Engineer: The target is a helix-turn-helix transcriptional regulator from Zoogloea, possibly just one domain of it.

Target sequence: MWEDRIVCRLRNSSYRRRNGLDAAAAFGKVLRRLRRQRGLTQEQLGLESDLRRTYVSVLELGRQQPSLTTILKLAAALGEPPGALVDLAADELRRGHHKPRQS

Starting minibinder: ETLIEKLERMLDEGEGHEEFMQALENGEDIEELAGEEVQQAIQAAAEELKEELGDEEDEDDVFDYVLELFIYLARRRRQ

Structure prediction before any mutation:
């Protein structure tokens, strides 16, 4: 309700800081999608991956890029191959950063 | 006490949020640096808000909302 409007306004009125944060946002979107597909809460994923729940939230919100160690922990916790999160994040970036077609 | 007033008081009284914000802005792994005090505070505030909102709100969405508001307020103070 009101929180939906505030969160949307904060995210929409928030200036995207740098192009690197686009990658963080892509990773966070993938992470949230896979977590929900597995039926896990943020707390359960945090426990399974040995990460703080706050850090899982930070990553899903796109507020930080994960270290390699974190990526590996998350992939293992989600039952995914080590590189799956990176591959999917790269796919998300391509969908969000369409280049004009070369002619 | 409103959620914003609670979060502002947490920012006034605690010191852990400065390390958390530095790590967040510097791109450092929060799990490796600190954040237990911030996590506990955010979780407590989110649990209170969840109780007010009822069963219709997803617990993770409520937690994300509180954390994002906390970050917003903390950044405003650093300006």

How does the binder sit?

Analyst: Every structure and outcome here is a computer prediction, with nothing measured. The binder's helix 4 supplies much of the contact. Its D60, D61, D64 and E68 form salt bridges with target arginines, while F63 lies against target R53, T54 and S57. The loop between binder helices 2 and 3 reaches target R52, Y55 and Q64. Each step is compared with the reference, the best design so far.

Engineer: What happens when the binder takes E36->D and D64->M?

Analyst: The pair is predicted to weaken binding greatly, and no reliable pose emerges. E36 only grazes target R52, but D64 pairs with target R32 and hydrogen-bonds to Q42 and S57. Methionine cannot replace that polar network, making it the likelier cause.

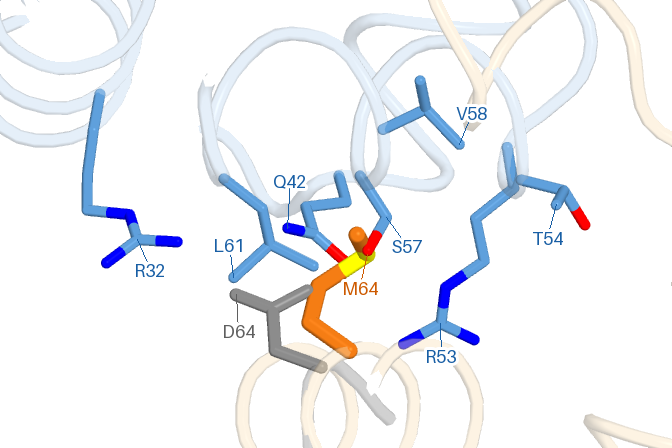
D64->M overlaid on the earlier pose near target R32, Q42 and S57, with the old side chain gray, the new orange and target residues blue. These views use one predicted model apiece and draw its polar contacts as dashes; the description keeps to bonds found in a majority of the models.

Engineer: And Q39->G with D60->H?

Analyst: This underperforms badly in silico, leaving the pose uncertain. Glycine removes the helix 3 side chain that hydrogen-bonds to target T54 and nearby backbone. Histidine removes the negative charge bridging target R35 and R53. Either loss could matter.

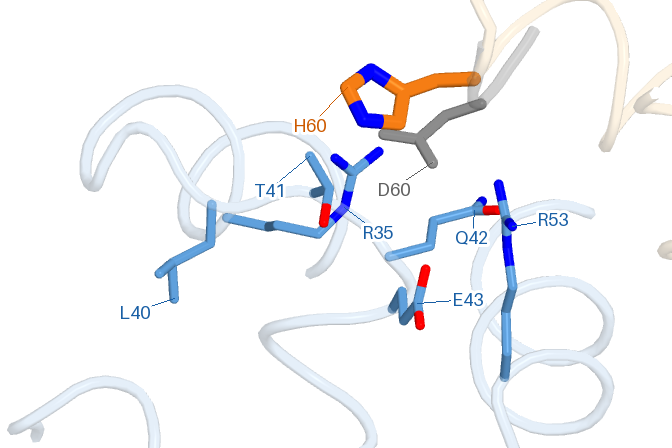
D60->H overlaid on the earlier pose near target R35, Q42 and R53.

Engineer: How about I30->M and I71->Q?

Analyst: They are predicted to weaken binding. In the loop, M30 touches target Y55, V58 and Q64 just as isoleucine does. Q71 trades packing against target R63 for a hydrogen bond. Methionine's flexibility or the lost nonpolar contact may be the cost.

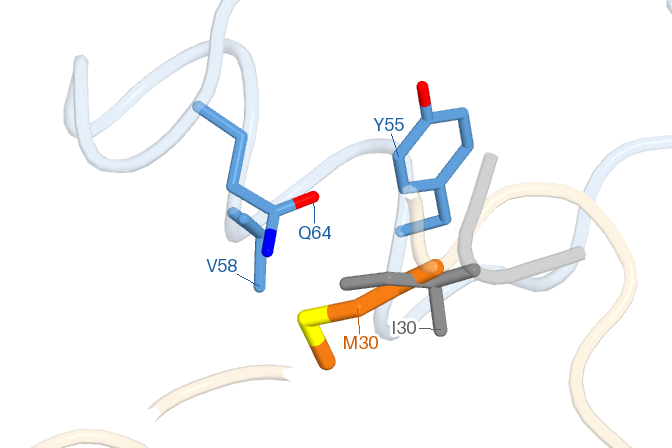
I30->M beside target Y55, V58 and Q64.

Engineer: What about L24->F, E28->Y, L67->H and R75->Q?

Analyst: The set underperforms in silico. F24 extends its contact from target R63 to V58 and Q64, H67 adds a hydrogen bond to target S57, and Q75 removes a positive charge near target R63. However, binder positions 23 and 28 lose their backbone hydrogen bonds to target Q64, which may outweigh those gains.

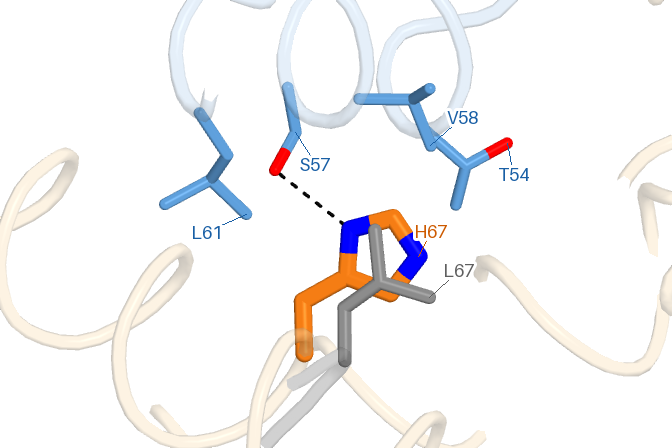
L67->H among target T54, S57, V58 and L61.

Engineer: Suppose we take A34->I and R76->E.

Analyst: This step is predicted to strengthen binding and becomes the reference. Where alanine makes no lasting contact, I34 nestles against target R52, T54 and Y55, and its backbone hydrogen-bonds to R52. Position 76 stays off the target, so the added loop packing is the likelier explanation, though the charge reversal could contribute.

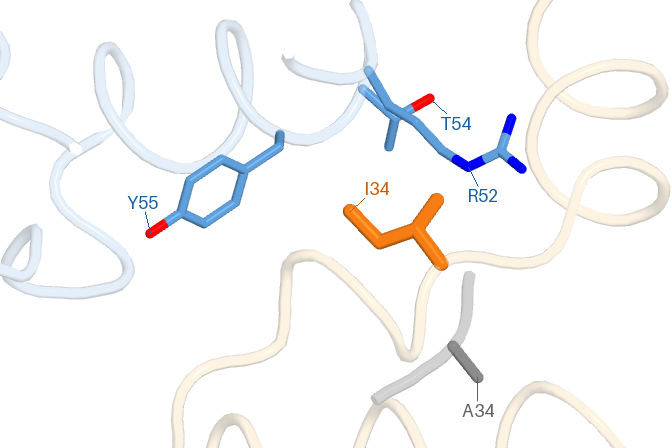
A34->I by target R52, T54 and Y55, with the old binder overlaid on the new pose.

Engineer: What do D29->P, I30->V, Q39->D and I71->Y do on top of that?

Analyst: They outperform the reference in silico, and all are carried forward. D39 keeps the hydrogen bonds to target T54 and adds a salt bridge with R52. V30 retains target Y55 and Q64 while giving up V58, Y71 still rests on target R63, and P29 may stiffen the loop. The salt bridge is a plausible gain, but no mutation is isolated.

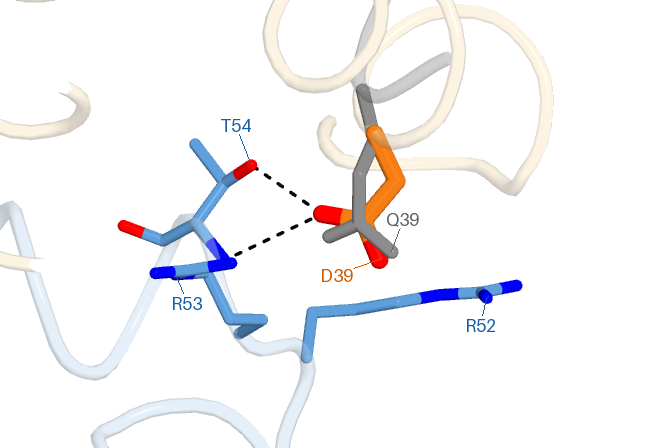
Q39->D beside target R52, R53 and T54.

Engineer: What follows from E28->Y and E31->V?

Analyst: Binding is predicted to weaken sharply. Y28 loses the backbone hydrogen bond to target Q64. V31 gives up a hydrogen bond to target T70 and settles against T54, Y55, V58 and Q64, while binder F20 loses T54 and V58. The loop seems to rearrange at the expense of helix 2.

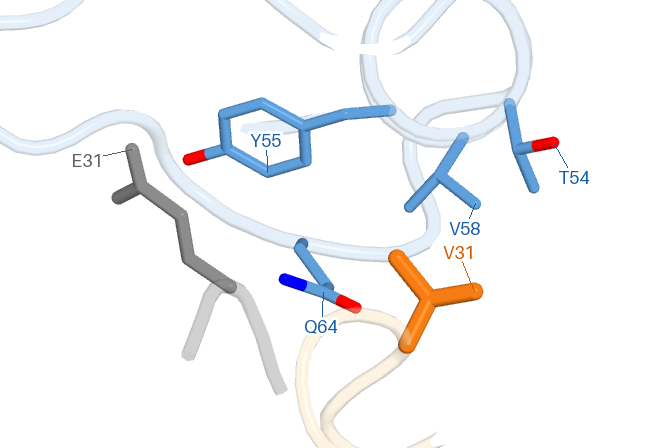
E31->V near target T54, Y55, V58 and Q64, with the old binder overlaid on the new pose.

Engineer: Take T2->D, I34->Y, L67->H and Y72->W.

Analyst: That variant underperforms by a wide margin in silico. Y34 keeps target T54 but loses R52 and Y55. H67 gains a hydrogen bond to target S57 but leaves L61, and W72 keeps target R9 while losing I6. Position 2 stays peripheral. The lost packing is a plausible cause.

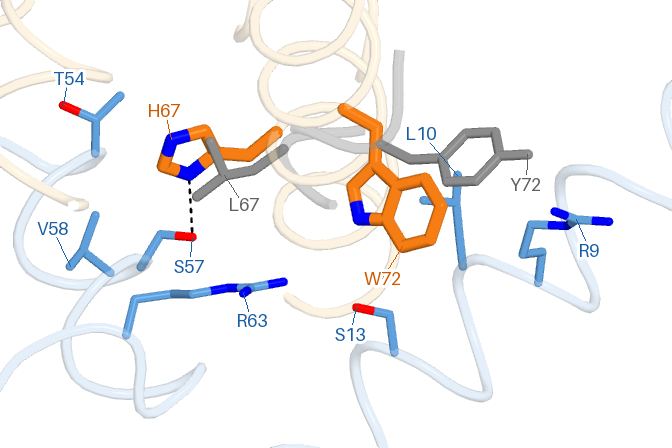
L67->H and Y72->W near target R9, T54, S57 and V58.

Engineer: How do F20->Y and V30->H fare?

Analyst: They are predicted to weaken binding considerably. Y20 leaves target T54 and only brushes V58, while H30 loses its packing and backbone hydrogen bond with target Q64. Binder I34 and D39 also lose packing on target R52. Larger, more polar groups may fit this patch poorly.

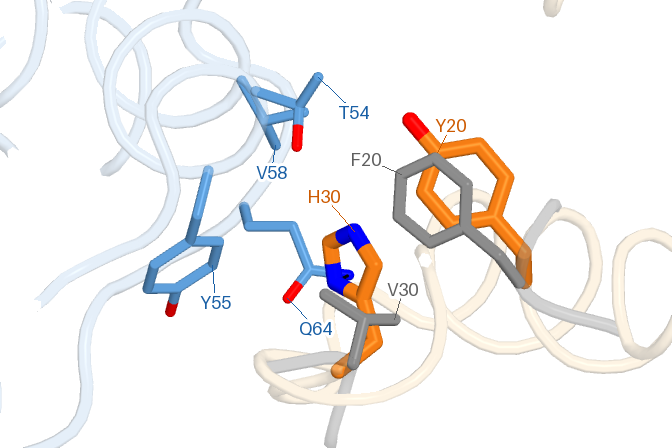
V30->H and F20->Y by target T54, Y55, V58 and Q64.

Engineer: And V30->S with E68->Q?

Analyst: In silico, the pair underperforms heavily. Serine offers little nonpolar surface, hardly reaching target Y55 and losing Q64. Q68 still lies against target L10 and L61, but a neutral amide cannot keep the salt bridge with R63.

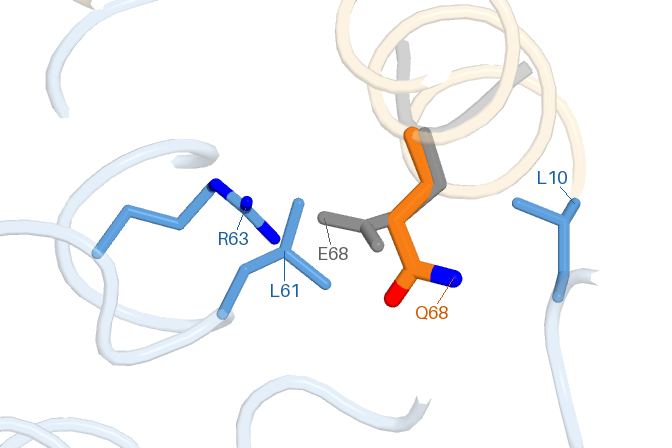
E68->Q beside target L10, L61 and R63.

Engineer: What about Q43->D, E59->S, Y71->L and Y72->E?

Analyst: Together they are predicted to weaken binding. D43 turns a hydrogen bond with target R53 into a salt bridge, and S59 removes a negative charge near target E43. But L71 scarcely reaches target R63, and E72 loses target I6 and R9. The tyrosines' broad surfaces may be worth more than the better-matched charges.

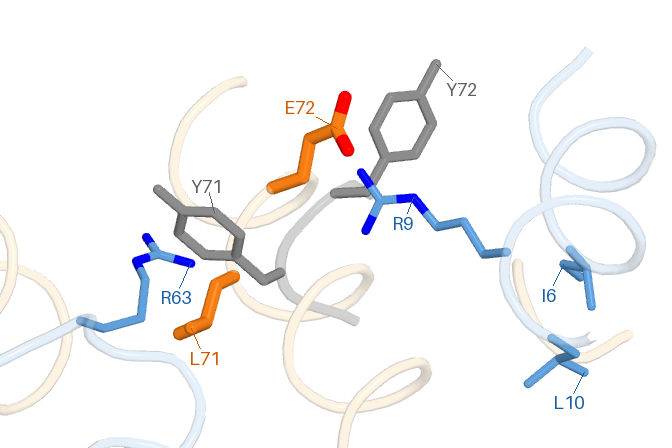
Y72->E and Y71->L near target I6, R9 and R63.

Engineer: Where do L3->V and L67->Y leave us?

Analyst: This step underperforms in silico. V3 loses a backbone hydrogen bond to target E3. Y67 keeps target T54, V58 and L61 but loses S57, and binder F20 comes off T54 and V58, perhaps crowded by the larger ring.

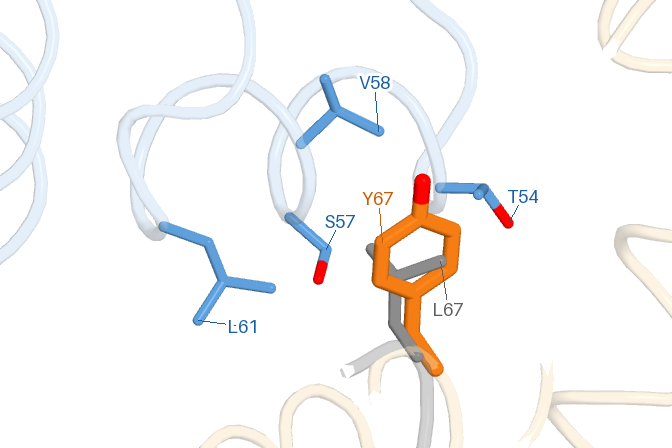
L67->Y among target T54, S57, V58 and L61.

Engineer: Consider P29->M, G35->S, Y65->R and E68->V.

Analyst: Binding is predicted to weaken. The loop positions remain marginal contacts. R65 loses tyrosine's packing on target V7 and L10, a nonpolar surface ill suited to a charge. V68 keeps target L10 and L61 but, like glutamine, gives up the R63 salt bridge.

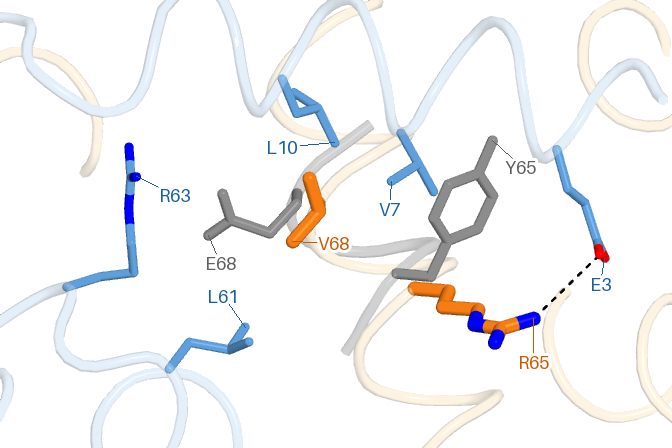
E68->V and Y65->R near target V7, L10, L61 and R63.

Engineer: What comes of F63->S and E68->N?

Analyst: They underperform severely in silico. Serine is too small to replace the ring lying across target R53, T54 and S57. N68 hydrogen-bonds to target R63 but loses the salt bridge and the packing on L10 and L61. Each replacement of E68 accompanies a setback, although always with other mutations.

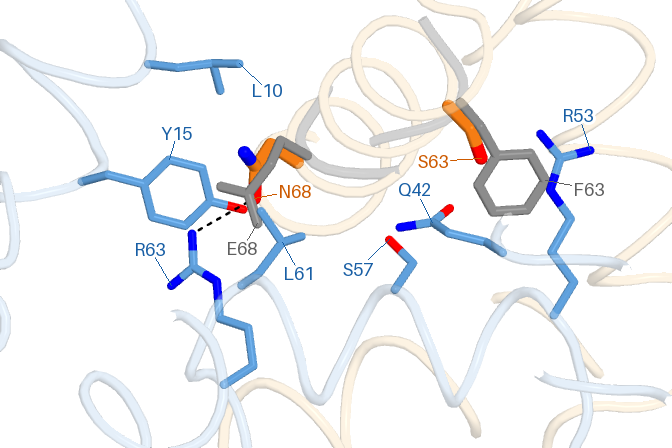
E68->N and F63->S near target R53, S57, L61 and R63.

Engineer: And V30->Y with D64->Y?

Analyst: A large weakening of binding is predicted. Y64 finds target Y15 and R63 but gives up the R32 salt bridge and the hydrogen bonds to Q42 and S57. Y30 loses target Y55 and its backbone hydrogen bond to Q64. As with methionine, bulk at 64 seems a poor substitute for aspartate's polar network.

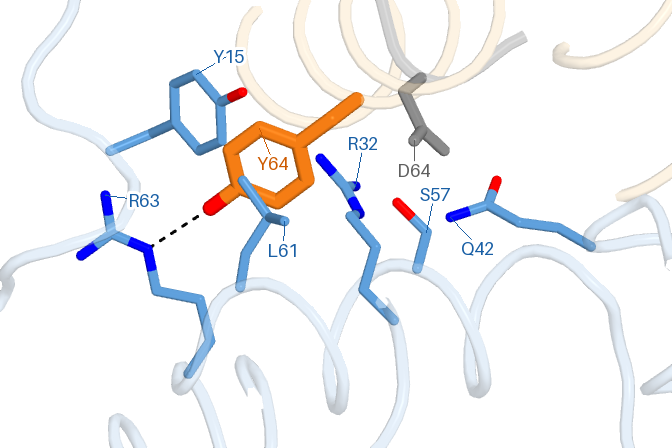
D64->Y among target Y15, R32, Q42, S57 and R63.

Engineer: How does I34->Y do alongside E59->P?

Analyst: The combination underperforms markedly in silico. Y34 only skims target R52, losing isoleucine's packing and backbone hydrogen bond, so the ring again appears to fit badly. P59 removes the repulsion with target E43, but proline could also disturb the start of helix 4.

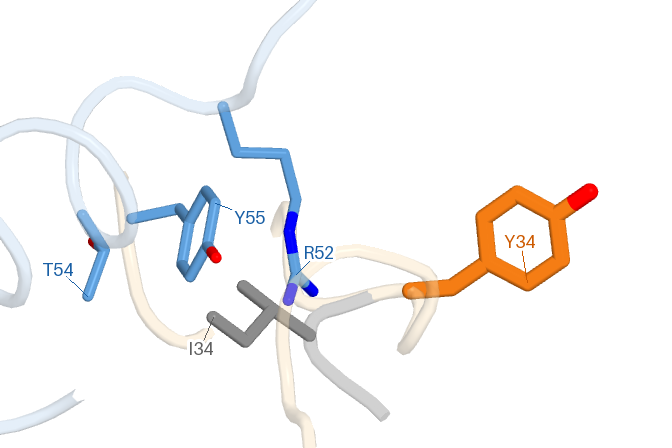
I34->Y beside target R52, T54 and Y55.

Engineer: What about E25->V and L69->V?

Analyst: The pair is predicted to strengthen binding and becomes the reference. Neither valine touches the target consistently, and position 69 loses its contact with target I6. Elsewhere, binder L3 gains target W2 while binder L67 loses target T54. These contacts don't clearly explain the gain.

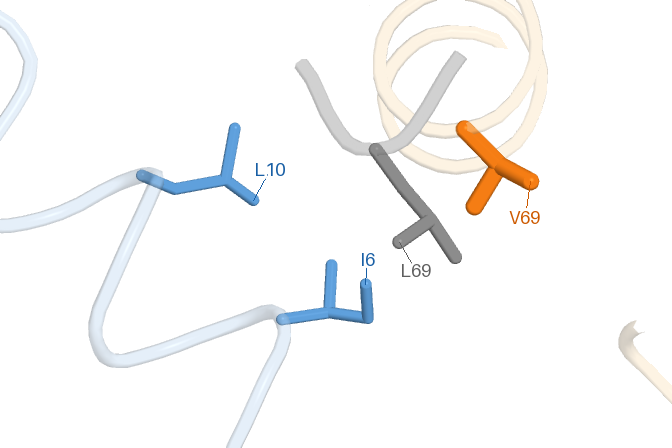
L69->V near target I6 and L10.

Engineer: What is the effect of P29->F and I42->R?

Analyst: They fall far short, underperforming the reference in silico. F29 stays marginal, while R42 reaches from helix 3 to hydrogen-bond with target T54 and S57. The contacts don't account for this outcome. A positive charge facing an arginine-rich surface, or the loss of proline's rigidity, might.

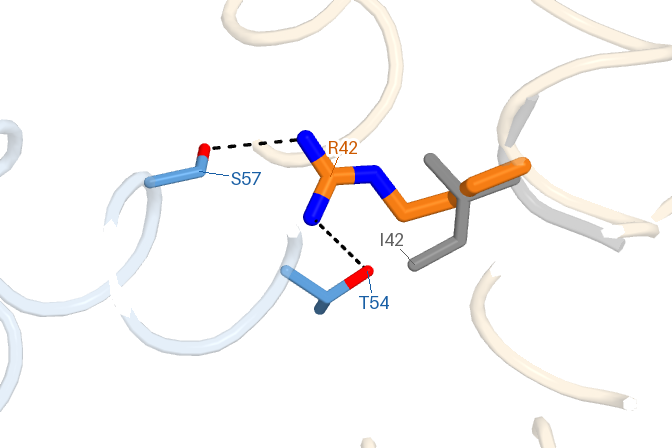
I42->R beside target T54 and S57.

Engineer: And I42->L with Q43->S?

Analyst: Predicted binding is essentially unchanged, so the reference stays. Leucine grazes target T54 as isoleucine does, and serine preserves the hydrogen bond to target R53. Binder L3 loses target W2 without apparent cost.

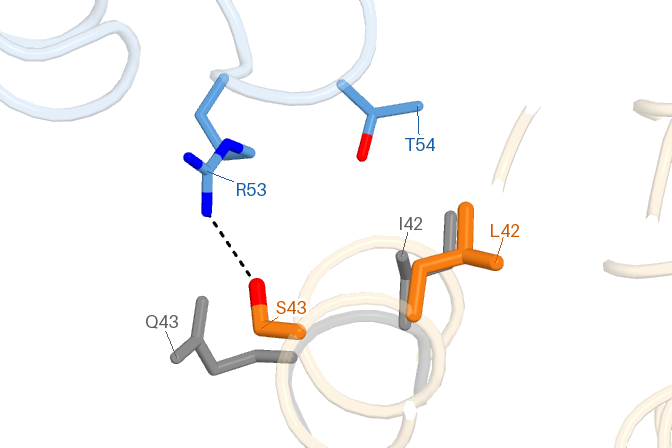
Q43->S and I42->L beside target R53 and T54.

Engineer: Which design comes out best overall?

Analyst: The one carrying E25->V, D29->P, I30->V, A34->I, Q39->D, L69->V, I71->Y and R76->E. It far outperforms the start in silico, with a confidently modelled interface.

Its sequence: ETLIEKLERMLDEGEGHEEFMQALVNGEPVEELIGEEVDQAIQAAAEELKEELGDEEDEDDVFDYVLEVFYYLARERRQ

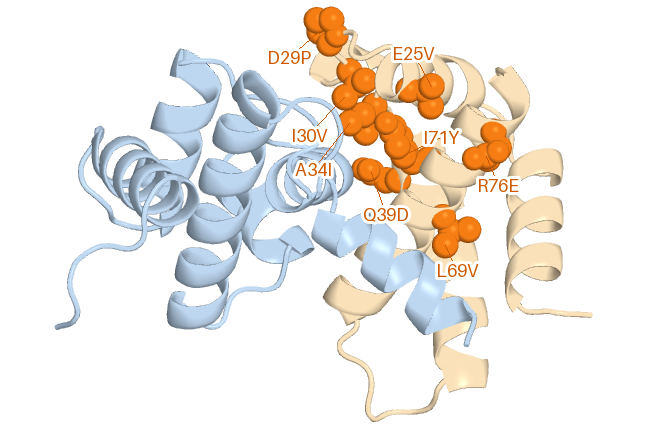
The whole final complex, with the target pale blue, the binder pale orange and side chains that differ from the start as orange spheres.

Engineer: So what does this target want from a binder?

Analyst: The predictions favor acidic side chains facing its arginines: binder D60 at target R35 and R53, D61 at R36, D64 at R32, E68 at R63 and D39 at R52. D64 and D39 also supply hydrogen bonds, to target Q42 and S57 and to T54 respectively.

They also favor well-fitted nonpolar groups around target T54, Y55, V58 and L61, supplied by binder F20, V30, I34, F63 and L67, with the loop's backbone hydrogen-bonding to target R52 and Q64. Binder Y65 and Y72 meet the target's N-terminal region, and Y71 covers target R63. Binder positions 42 and 43 appear to tolerate conservative changes.

The predictions argue against removing the acids at binder 60, 64 or 68, putting tyrosine or histidine at 30 or 67, using tyrosine at 28 or 34, and shrinking F63. Because the mutations come in groups, these are patterns rather than isolated effects, and extra contacts at one position can coincide with a loss in predicted binding overall.